# Editing a nanobody against a clostridial Imm63 domain protein

The target is an immunity protein 63 domain-containing protein from Clostridia. Its binding site is a largely helical surface bordered by strands and loops, mixing hydrophobic and charged side chains.

Target sequence: MISFKQNEYNKILNEINKKLSTCGYTIDDLFFHHLHFDIKFTDPFGVYIAIEKQSYIVYYLNIHGVENKETFSTREELIFQIIWDGVVNYTLQTYKNNYRKAALDLLRKIDINYYNRIVSRKSLSL

Starting nanobody sequence: QVQLQESGGGLVQAGGSLRLSCAASGRSIFNFGMGWFRQAPGKEREFVAAISGLNGYTNYADSVKGRFTISRDNAKNTVYLQMNSLKPEDTAVYYCAADEYQLGGDDYDYWGQGTQVTVSS

The predicted pose of the binder on its target:
Amino acid sequence: MISFKQNEYNKILNEINKKLSTCGYTIDDLFFHHLHFDIKFTDPFGVYIAIEKQSYIVYYLNIHGVENKETFSTREELIFQIIWDGVVNYTLQTYKNNYRKAALDLLRKIDINYYNRIVSRKSLSL
Amino acid sequence: QVQLQESGGGLVQAGGSLRLSCAASGRSIFNFGMGWFRQAPGKEREFVAAISGLNGYTNYADSVKGRFTISRDNAKNTVYLQMNSLKPEDTAVYYCAADEYQLGGDDYDYWGQGTQVTVSS
């Protein structure tokens, strides 16, 4: 029998893969194998998805340990952040300039609603 | 809104070291891309160093590689530029910048007021 955590991890992975497959990417393409599930922190550059007490958590590591974490109340909010994290990571490693345009163009191909959310955040600062 | 305030500038002899600080207020900058730029008198503002918001990838201008180090302390909501082996050509006003899109690339949304660094020979 699959645990609650493992079911949730599978749902997260499946939804991400479904969104990325529409534009020909995999989760590993975006993260270069640095996205992991659960809290065994063995990758010093890793982004870790965990579930603790009904919350979705993302841990961001660097060579000094856990750099920060973000907590989300829903799977949808977690997936939004993870896809943006992946787009950012991919863009920084594959482009030499025009990073913002490249990242936004890629996000638009992956999910137009996510693109609209990101650009709407910026326009509200006016 | 994010406000950025640089500090740590001053007069230093060639070969010396300084650490610049960029304190952010208004919002956490944990996952912002952060950059340092500089502008010498009569010259265009130029890129110095950047750190991405996601996993801390850093990038440096060729003129400062091996001498300058960008870092961040999220608990203090602060970014640093450690400057070693300073040269007279490093003399400039240094600006901190923040990228809400988390890239730390070539576009930045918020800028500090600048801090003067003067390196005497």

Numbering runs sequentially along each chain, not by an antibody scheme. All structures and outcomes here come from computation, with no assay behind them. Each variant is built on and compared with the current lead, initially the starting nanobody.

## Glutamate in place of Asp106, isoleucine in place of Asp109

In CDR3, Asp106 hydrogen-bonds to the target backbone at Asn98 and Tyr99, while Asp109 forms salt bridges with target Arg100 and Lys122. Together, the edits sharply lower predicted affinity. No reliable pose emerges. Isoleucine cannot pair with positive charges, and the longer glutamate may overshoot the backbone.

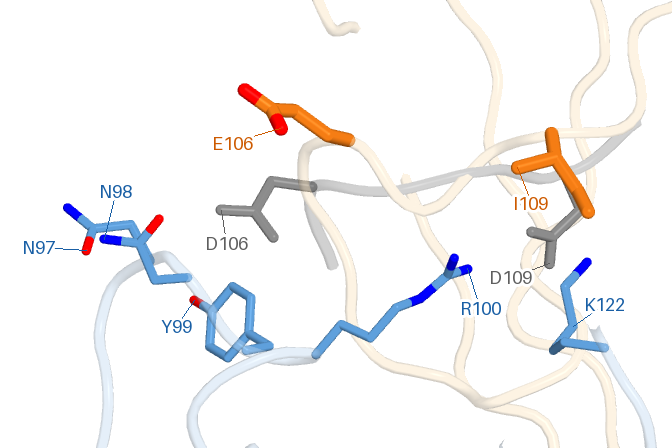
Glu106 and Ile109 near target Asn98, Tyr99, Arg100 and Lys122, with old side chains gray, new ones orange and target residues blue. Dashes in these pictures mark polar contacts in a single prediction; the text counts only contacts that most of the models share.

## Aspartate in place of Gly105

Gly105 in CDR3 only grazes target Tyr99. Engineered into the current lead, the edit greatly loosens modelled binding, leaving the placement uncertain. A new negative charge directly before Asp106 and Asp107 may strain this version of the loop.

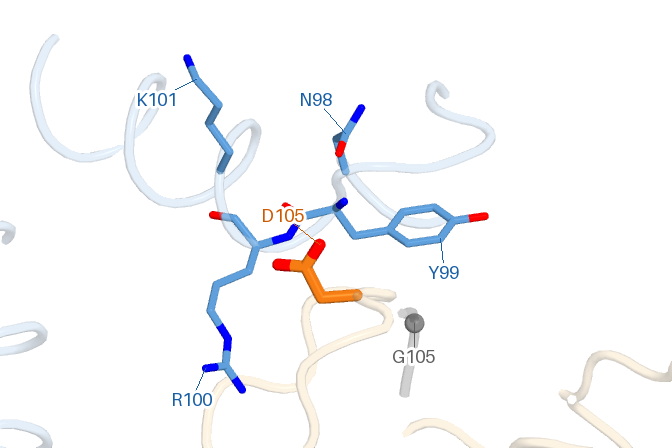
Asp105 near target Asn98, Tyr99 and Arg100.

## Arginine in place of Asp99, asparagine in place of Asp106, leucine in place of Tyr108

Binder Asp99 forms a salt bridge with target Arg100, which Tyr108 brushes, and Asp106 bonds to the nearby target backbone. This variant is a far weaker predicted binder than the current lead and has no dependable pose. Facing Arg100 with another arginine plausibly turns attraction into repulsion, though the edits cannot be separated.

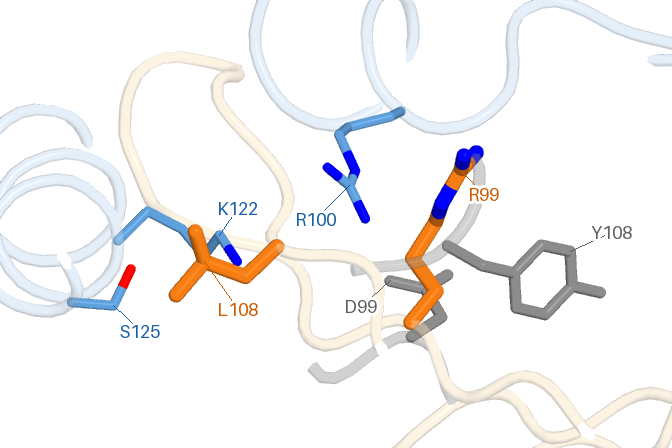
Arg99 and Leu108 near target Arg100 and Lys122.

## Arginine in place of Asn31, tyrosine in place of Leu54

Asn31 in CDR1 lightly touches target Glu70, and Leu54 in CDR2 rests against target Tyr60, Asp85 and Asn89. The pair raises predicted affinity, and this variant becomes the lead.

Arg31 forms salt bridges with target Glu70 and Asp85, hydrogen-bonds to Tyr60 and lies along Gln81. Tyr54 keeps the leucine's partners and adds target Phe31 and Val47. Charge pairing and broader aromatic packing probably outweigh the loss of binder Asn55's hydrogen bond to Asn89.

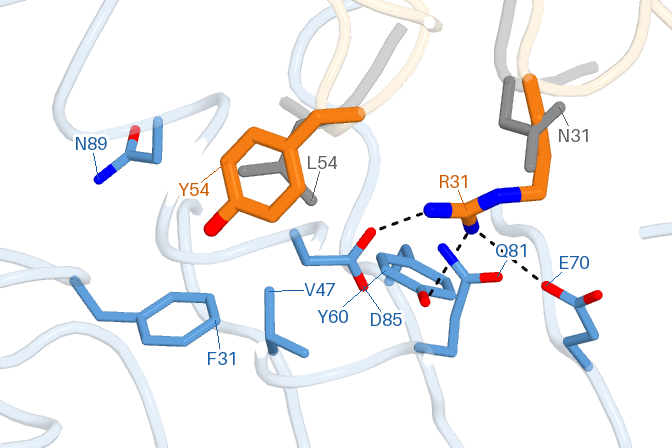
Arg31 and Tyr54 with target Phe31, Val47, Tyr60, Glu70 and Asp85.

## Tyrosine in place of Thr58, serine in place of Leu103, leucine in place of Asp107

Thr58 has no stable target contact. Leu103 sits among target Val88, Thr91, Leu92, Tyr99, Arg100 and Ala103, and Asp107 bonds through its backbone to Arg100. Introduced into the current lead, the edits greatly loosen modelled binding, and the pose is unresolved. A small, polar serine would leave the leucine's largely hydrophobic pocket unfilled, making it the likeliest cause.

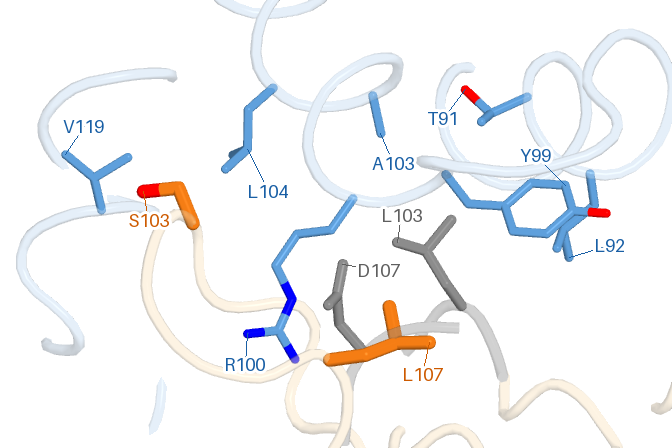
Ser103 and Leu107 near target Leu92, Tyr99, Arg100 and Ala103.

## Lysine in place of Ser52, leucine in place of Tyr54, isoleucine in place of Asn55

Ser52 and Asn55 skim target Leu92 and Asn89, respectively, while Tyr54 spans the patch around Val47 and Tyr60. The variant is a weaker predicted binder than the current lead.

Lys52 reaches target Leu92 and Tyr99, and Ile55 meets Gln93, but Leu54 retains only Tyr60. The pose shifts, and binder Asp99 loses its salt bridge to Arg100. The new contacts apparently do not make up for these losses.

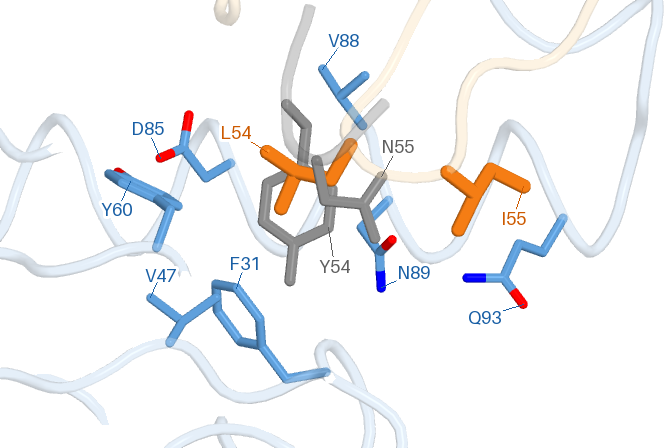
Leu54 and Ile55 with target Val47, Tyr60, Asn89 and Gln93.

## Leucine in place of Gly56, leucine in place of Asp106, tyrosine in place of Asp109

Gly56 makes no lasting contact, Asp106 bonds to the target backbone at Asn98 and Tyr99, and Asp109 pairs with target Arg100. These edits sharply lower predicted affinity, and no trustworthy pose results. Removing both carboxylates beside a basic part of the target is a plausible reason.

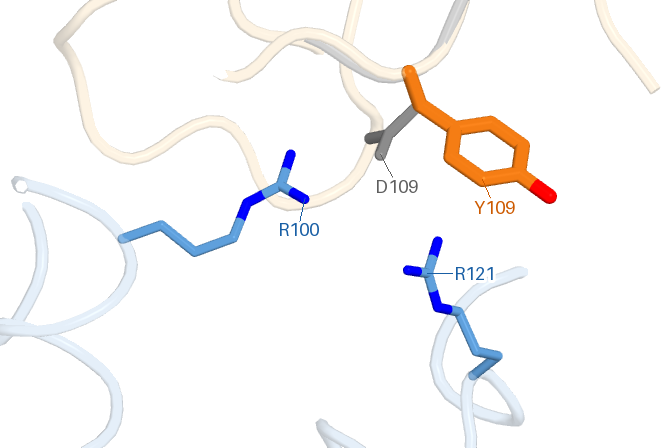
Tyr109 near target Arg100 and Arg121.

## Serine in place of Gly56

Gly56 in CDR2 has no consistent partner on the target. Engineered into the current lead, serine tightens modelled binding and is carried forward.

Ser56 only brushes target Glu67. Binder Asn55 regains its hydrogen bond to Asn89, while Tyr54 loses target Phe31. Serine may steady the loop, since its own contact explains little.

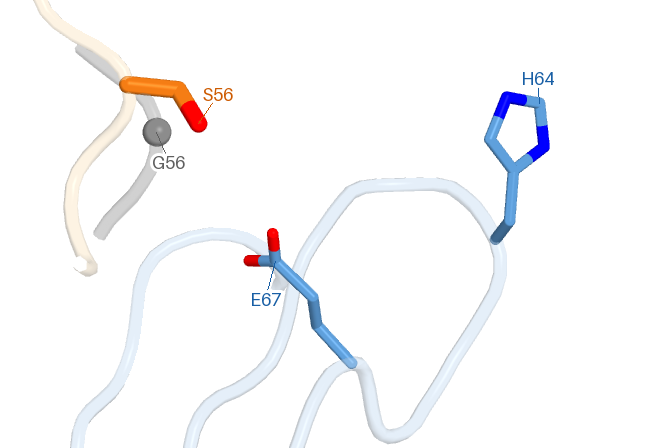
Ser56 with target His64 and Glu67.

## Tyrosine in place of Phe30, leucine in place of Tyr54

Phe30 lies against target Tyr60 and Asn68. Tyr54 contacts Val47, Tyr60 and Asp85, hydrogen-bonding to the Asp85 backbone. This variant is a weaker predicted binder than the current lead.

Tyr30 gains hydrogen bonds to target Asn68 and Glu70 but leaves Tyr60, and Leu54 again keeps only Tyr60. The added bonds seem not to repay the lost packing.

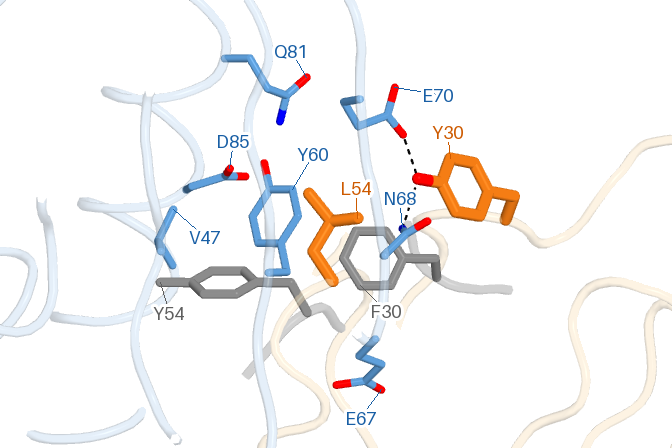
Tyr30 and Leu54 with target Val47, Tyr60, Asn68, Glu70 and Asp85.

## Valine in place of Ser52, aspartate in place of Gly105, glycine in place of Asp106

In the current lead these residues make only glancing contacts: Ser52 with target Leu92, Gly105 with Tyr99, and Asp106 with Asn97 and Asn98. The combination raises predicted affinity and becomes the lead.

Val52 settles against Leu92, and Asp105 hydrogen-bonds to the target backbone at Tyr99 and Arg100. Aspartate here was unfavorable alone in the starting design, so context matters. Gly106 may give it room and remove a competing charge, although Val52 and the earlier edits could also contribute.

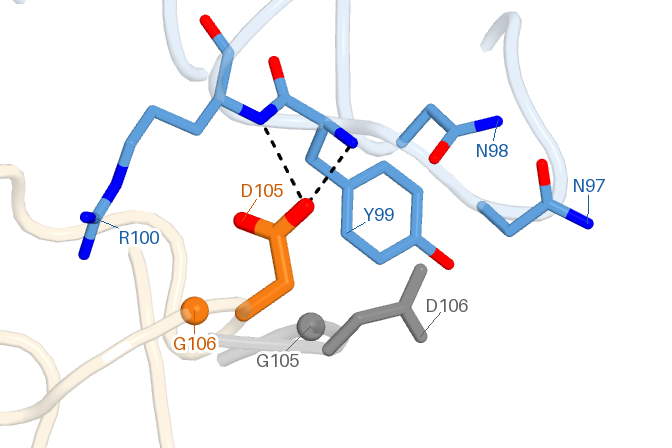
Asp105 and Gly106 with target Asn98, Tyr99 and Arg100.

## Glutamine in place of Val52, alanine in place of Tyr101

Val52 touches target Leu92, and Tyr101 nestles among target Arg100, Leu104, Val119 and Lys122. Built into the current lead, the edits greatly loosen modelled binding, with no well-defined pose. Alanine probably leaves the ring's pocket empty, and polar glutamine may suit Leu92 poorly.

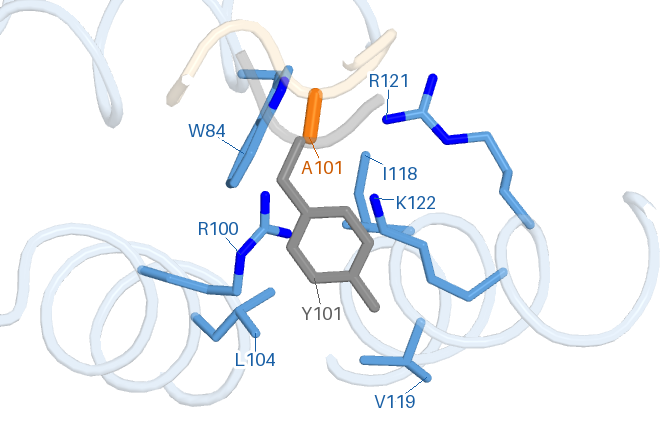
Ala101 near target Arg100, Leu104, Val119 and Lys122.

## Tryptophan in place of Tyr101, methionine in place of Asp105

Tyr101 occupies that same pocket, while Asp105 bonds to the target backbone at Tyr99 and Arg100. The variant is a far weaker predicted binder than the current lead.

Trp101 keeps Arg100 and Leu104 but loses Val119 and Lys122. Met105 touches Tyr99 without the aspartate's hydrogen bonds, and binder Gln102 loses its bond to target Trp84. Both a poorly fitting ring and the missing carboxylate may be responsible.

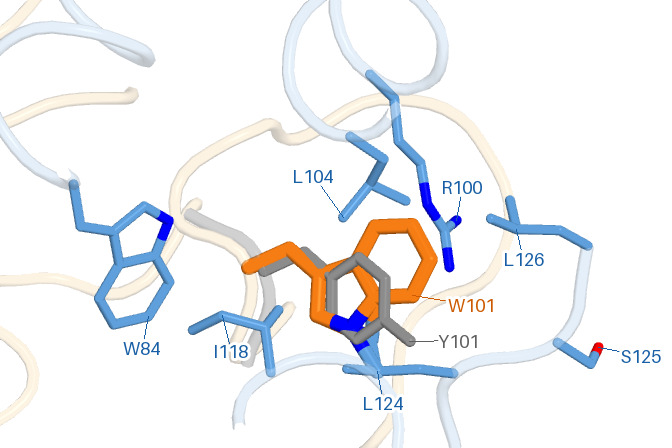
Trp101 with target Trp84, Arg100, Leu104 and Ile118.

## Phenylalanine in place of Tyr101, glutamine in place of Asp107

Tyr101 reaches from target Arg100 to Lys122, and Asp107 bonds to Arg100 through its backbone. These edits lower predicted affinity.

Gln107 preserves the backbone bond, while Phe101 contacts Arg100 and Ile118 but gives up Leu104, Val119 and Lys122. The tyrosine hydroxyl may help seat the ring, though losing a negative charge near Arg100 could matter too.

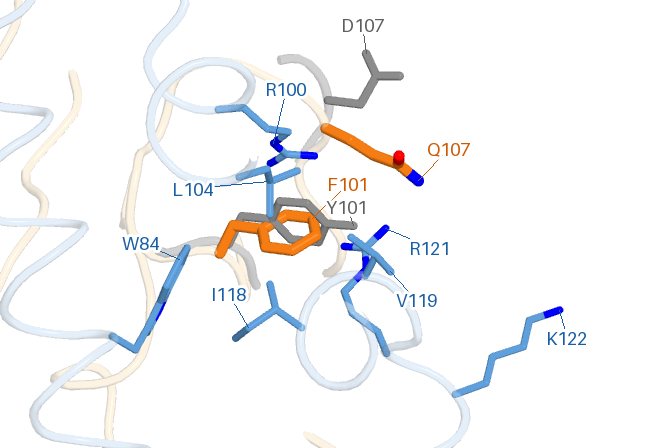
Phe101 and Gln107 with target Arg100, Leu104, Ile118 and Lys122.

## Tyrosine in place of Phe30, alanine in place of Asp105

Phe30 now contacts target Tyr60, Asn68 and Glu70, and Asp105 holds the target backbone at Tyr99 and Arg100. Engineered into the current lead, the pair greatly loosens modelled binding.

Tyr30 trades Glu70 for Glu67, and Ala105 merely grazes Arg100. The pose shifts, separating binder Asp99 and Tyr101 from Arg100, which suggests that Asp105 helps anchor CDR3.

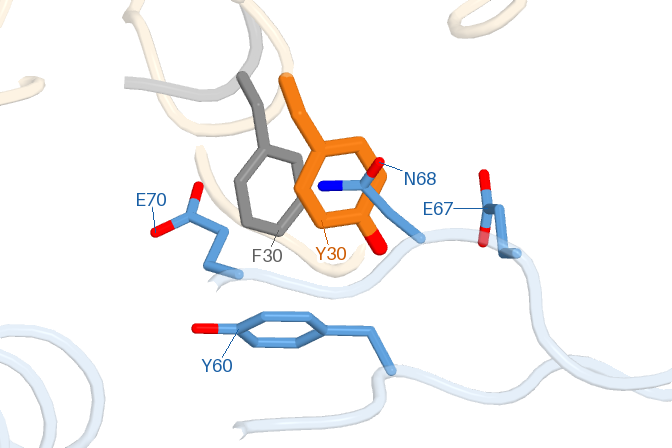
Tyr30 with target Tyr60, Glu67, Asn68 and Glu70.

## Tyrosine in place of Phe30

This edit adds only a hydroxyl to the ring resting against target Tyr60, Asn68 and Glu70. The variant is a weaker predicted binder than the current lead.

Tyr30 loses Glu70 and gains no hydrogen bond, so the hydroxyl appears to bring a cost without a benefit. The drop is smaller than when Ala105 accompanies it, supporting a separate contribution from Asp105.

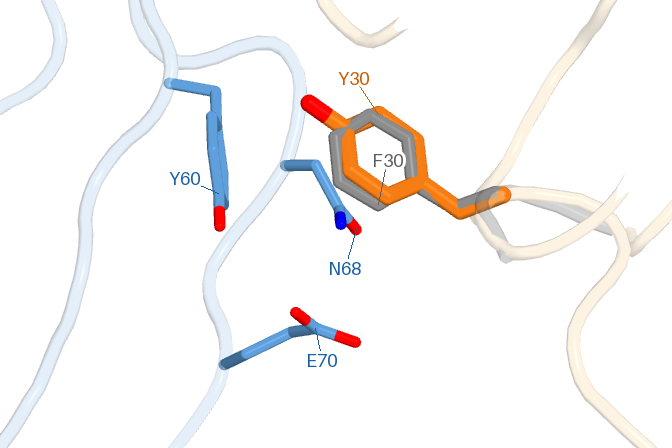
Tyr30 with target Tyr60, Asn68 and Glu70.

## The final design and what the target favors

The best design carries Arg31, Val52, Tyr54, Ser56, Asp105 and Gly106. It has a confidently modelled interface and is predicted to bind far better than the start.

Final sequence: QVQLQESGGGLVQAGGSLRLSCAASGRSIFRFGMGWFRQAPGKEREFVAAIVGYNSYTNYADSVKGRFTISRDNAKNTVYLQMNSLKPEDTAVYYCAADEYQLGDGDYDYWGQGTQVTVSS

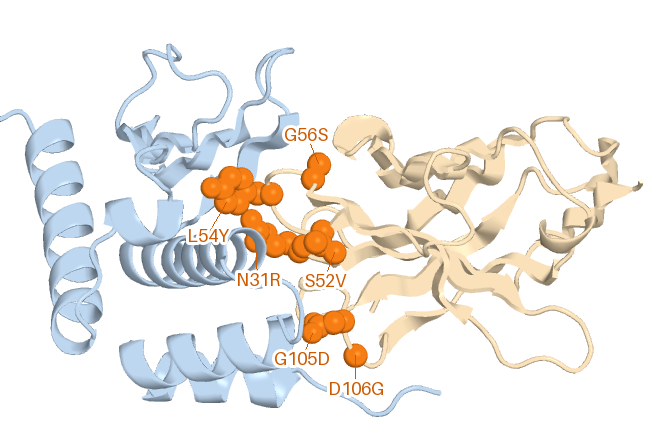
The final complex, with the target pale blue, the binder pale orange and side chains that differ from the start as orange spheres.

Around target Tyr60, the predictions favor phenylalanine at binder position 30, arginine at 31 to pair with Glu70 and Asp85, and tyrosine at 54 for broad packing. Elsewhere in CDR2, they favor a small hydrophobic residue at 52 against target Leu92, and serine at 56.

In CDR3, they favor Leu103 and Tyr101 in their pockets, with Asp99 and Asp109 facing target Arg100 and Lys122. Asp105 suits the target backbone at Tyr99 and Arg100 in the design that also has Gly106.

The predictions argue against tyrosine at 30, leucine at 54, shrinking Leu103, replacing Tyr101, crowding aspartates into positions 105 to 107, and removing or reversing the charges facing the basic patch. Most of these preferences are inferred from combined edits and are less certain than those for Phe30 and Ser56, which were tested alone.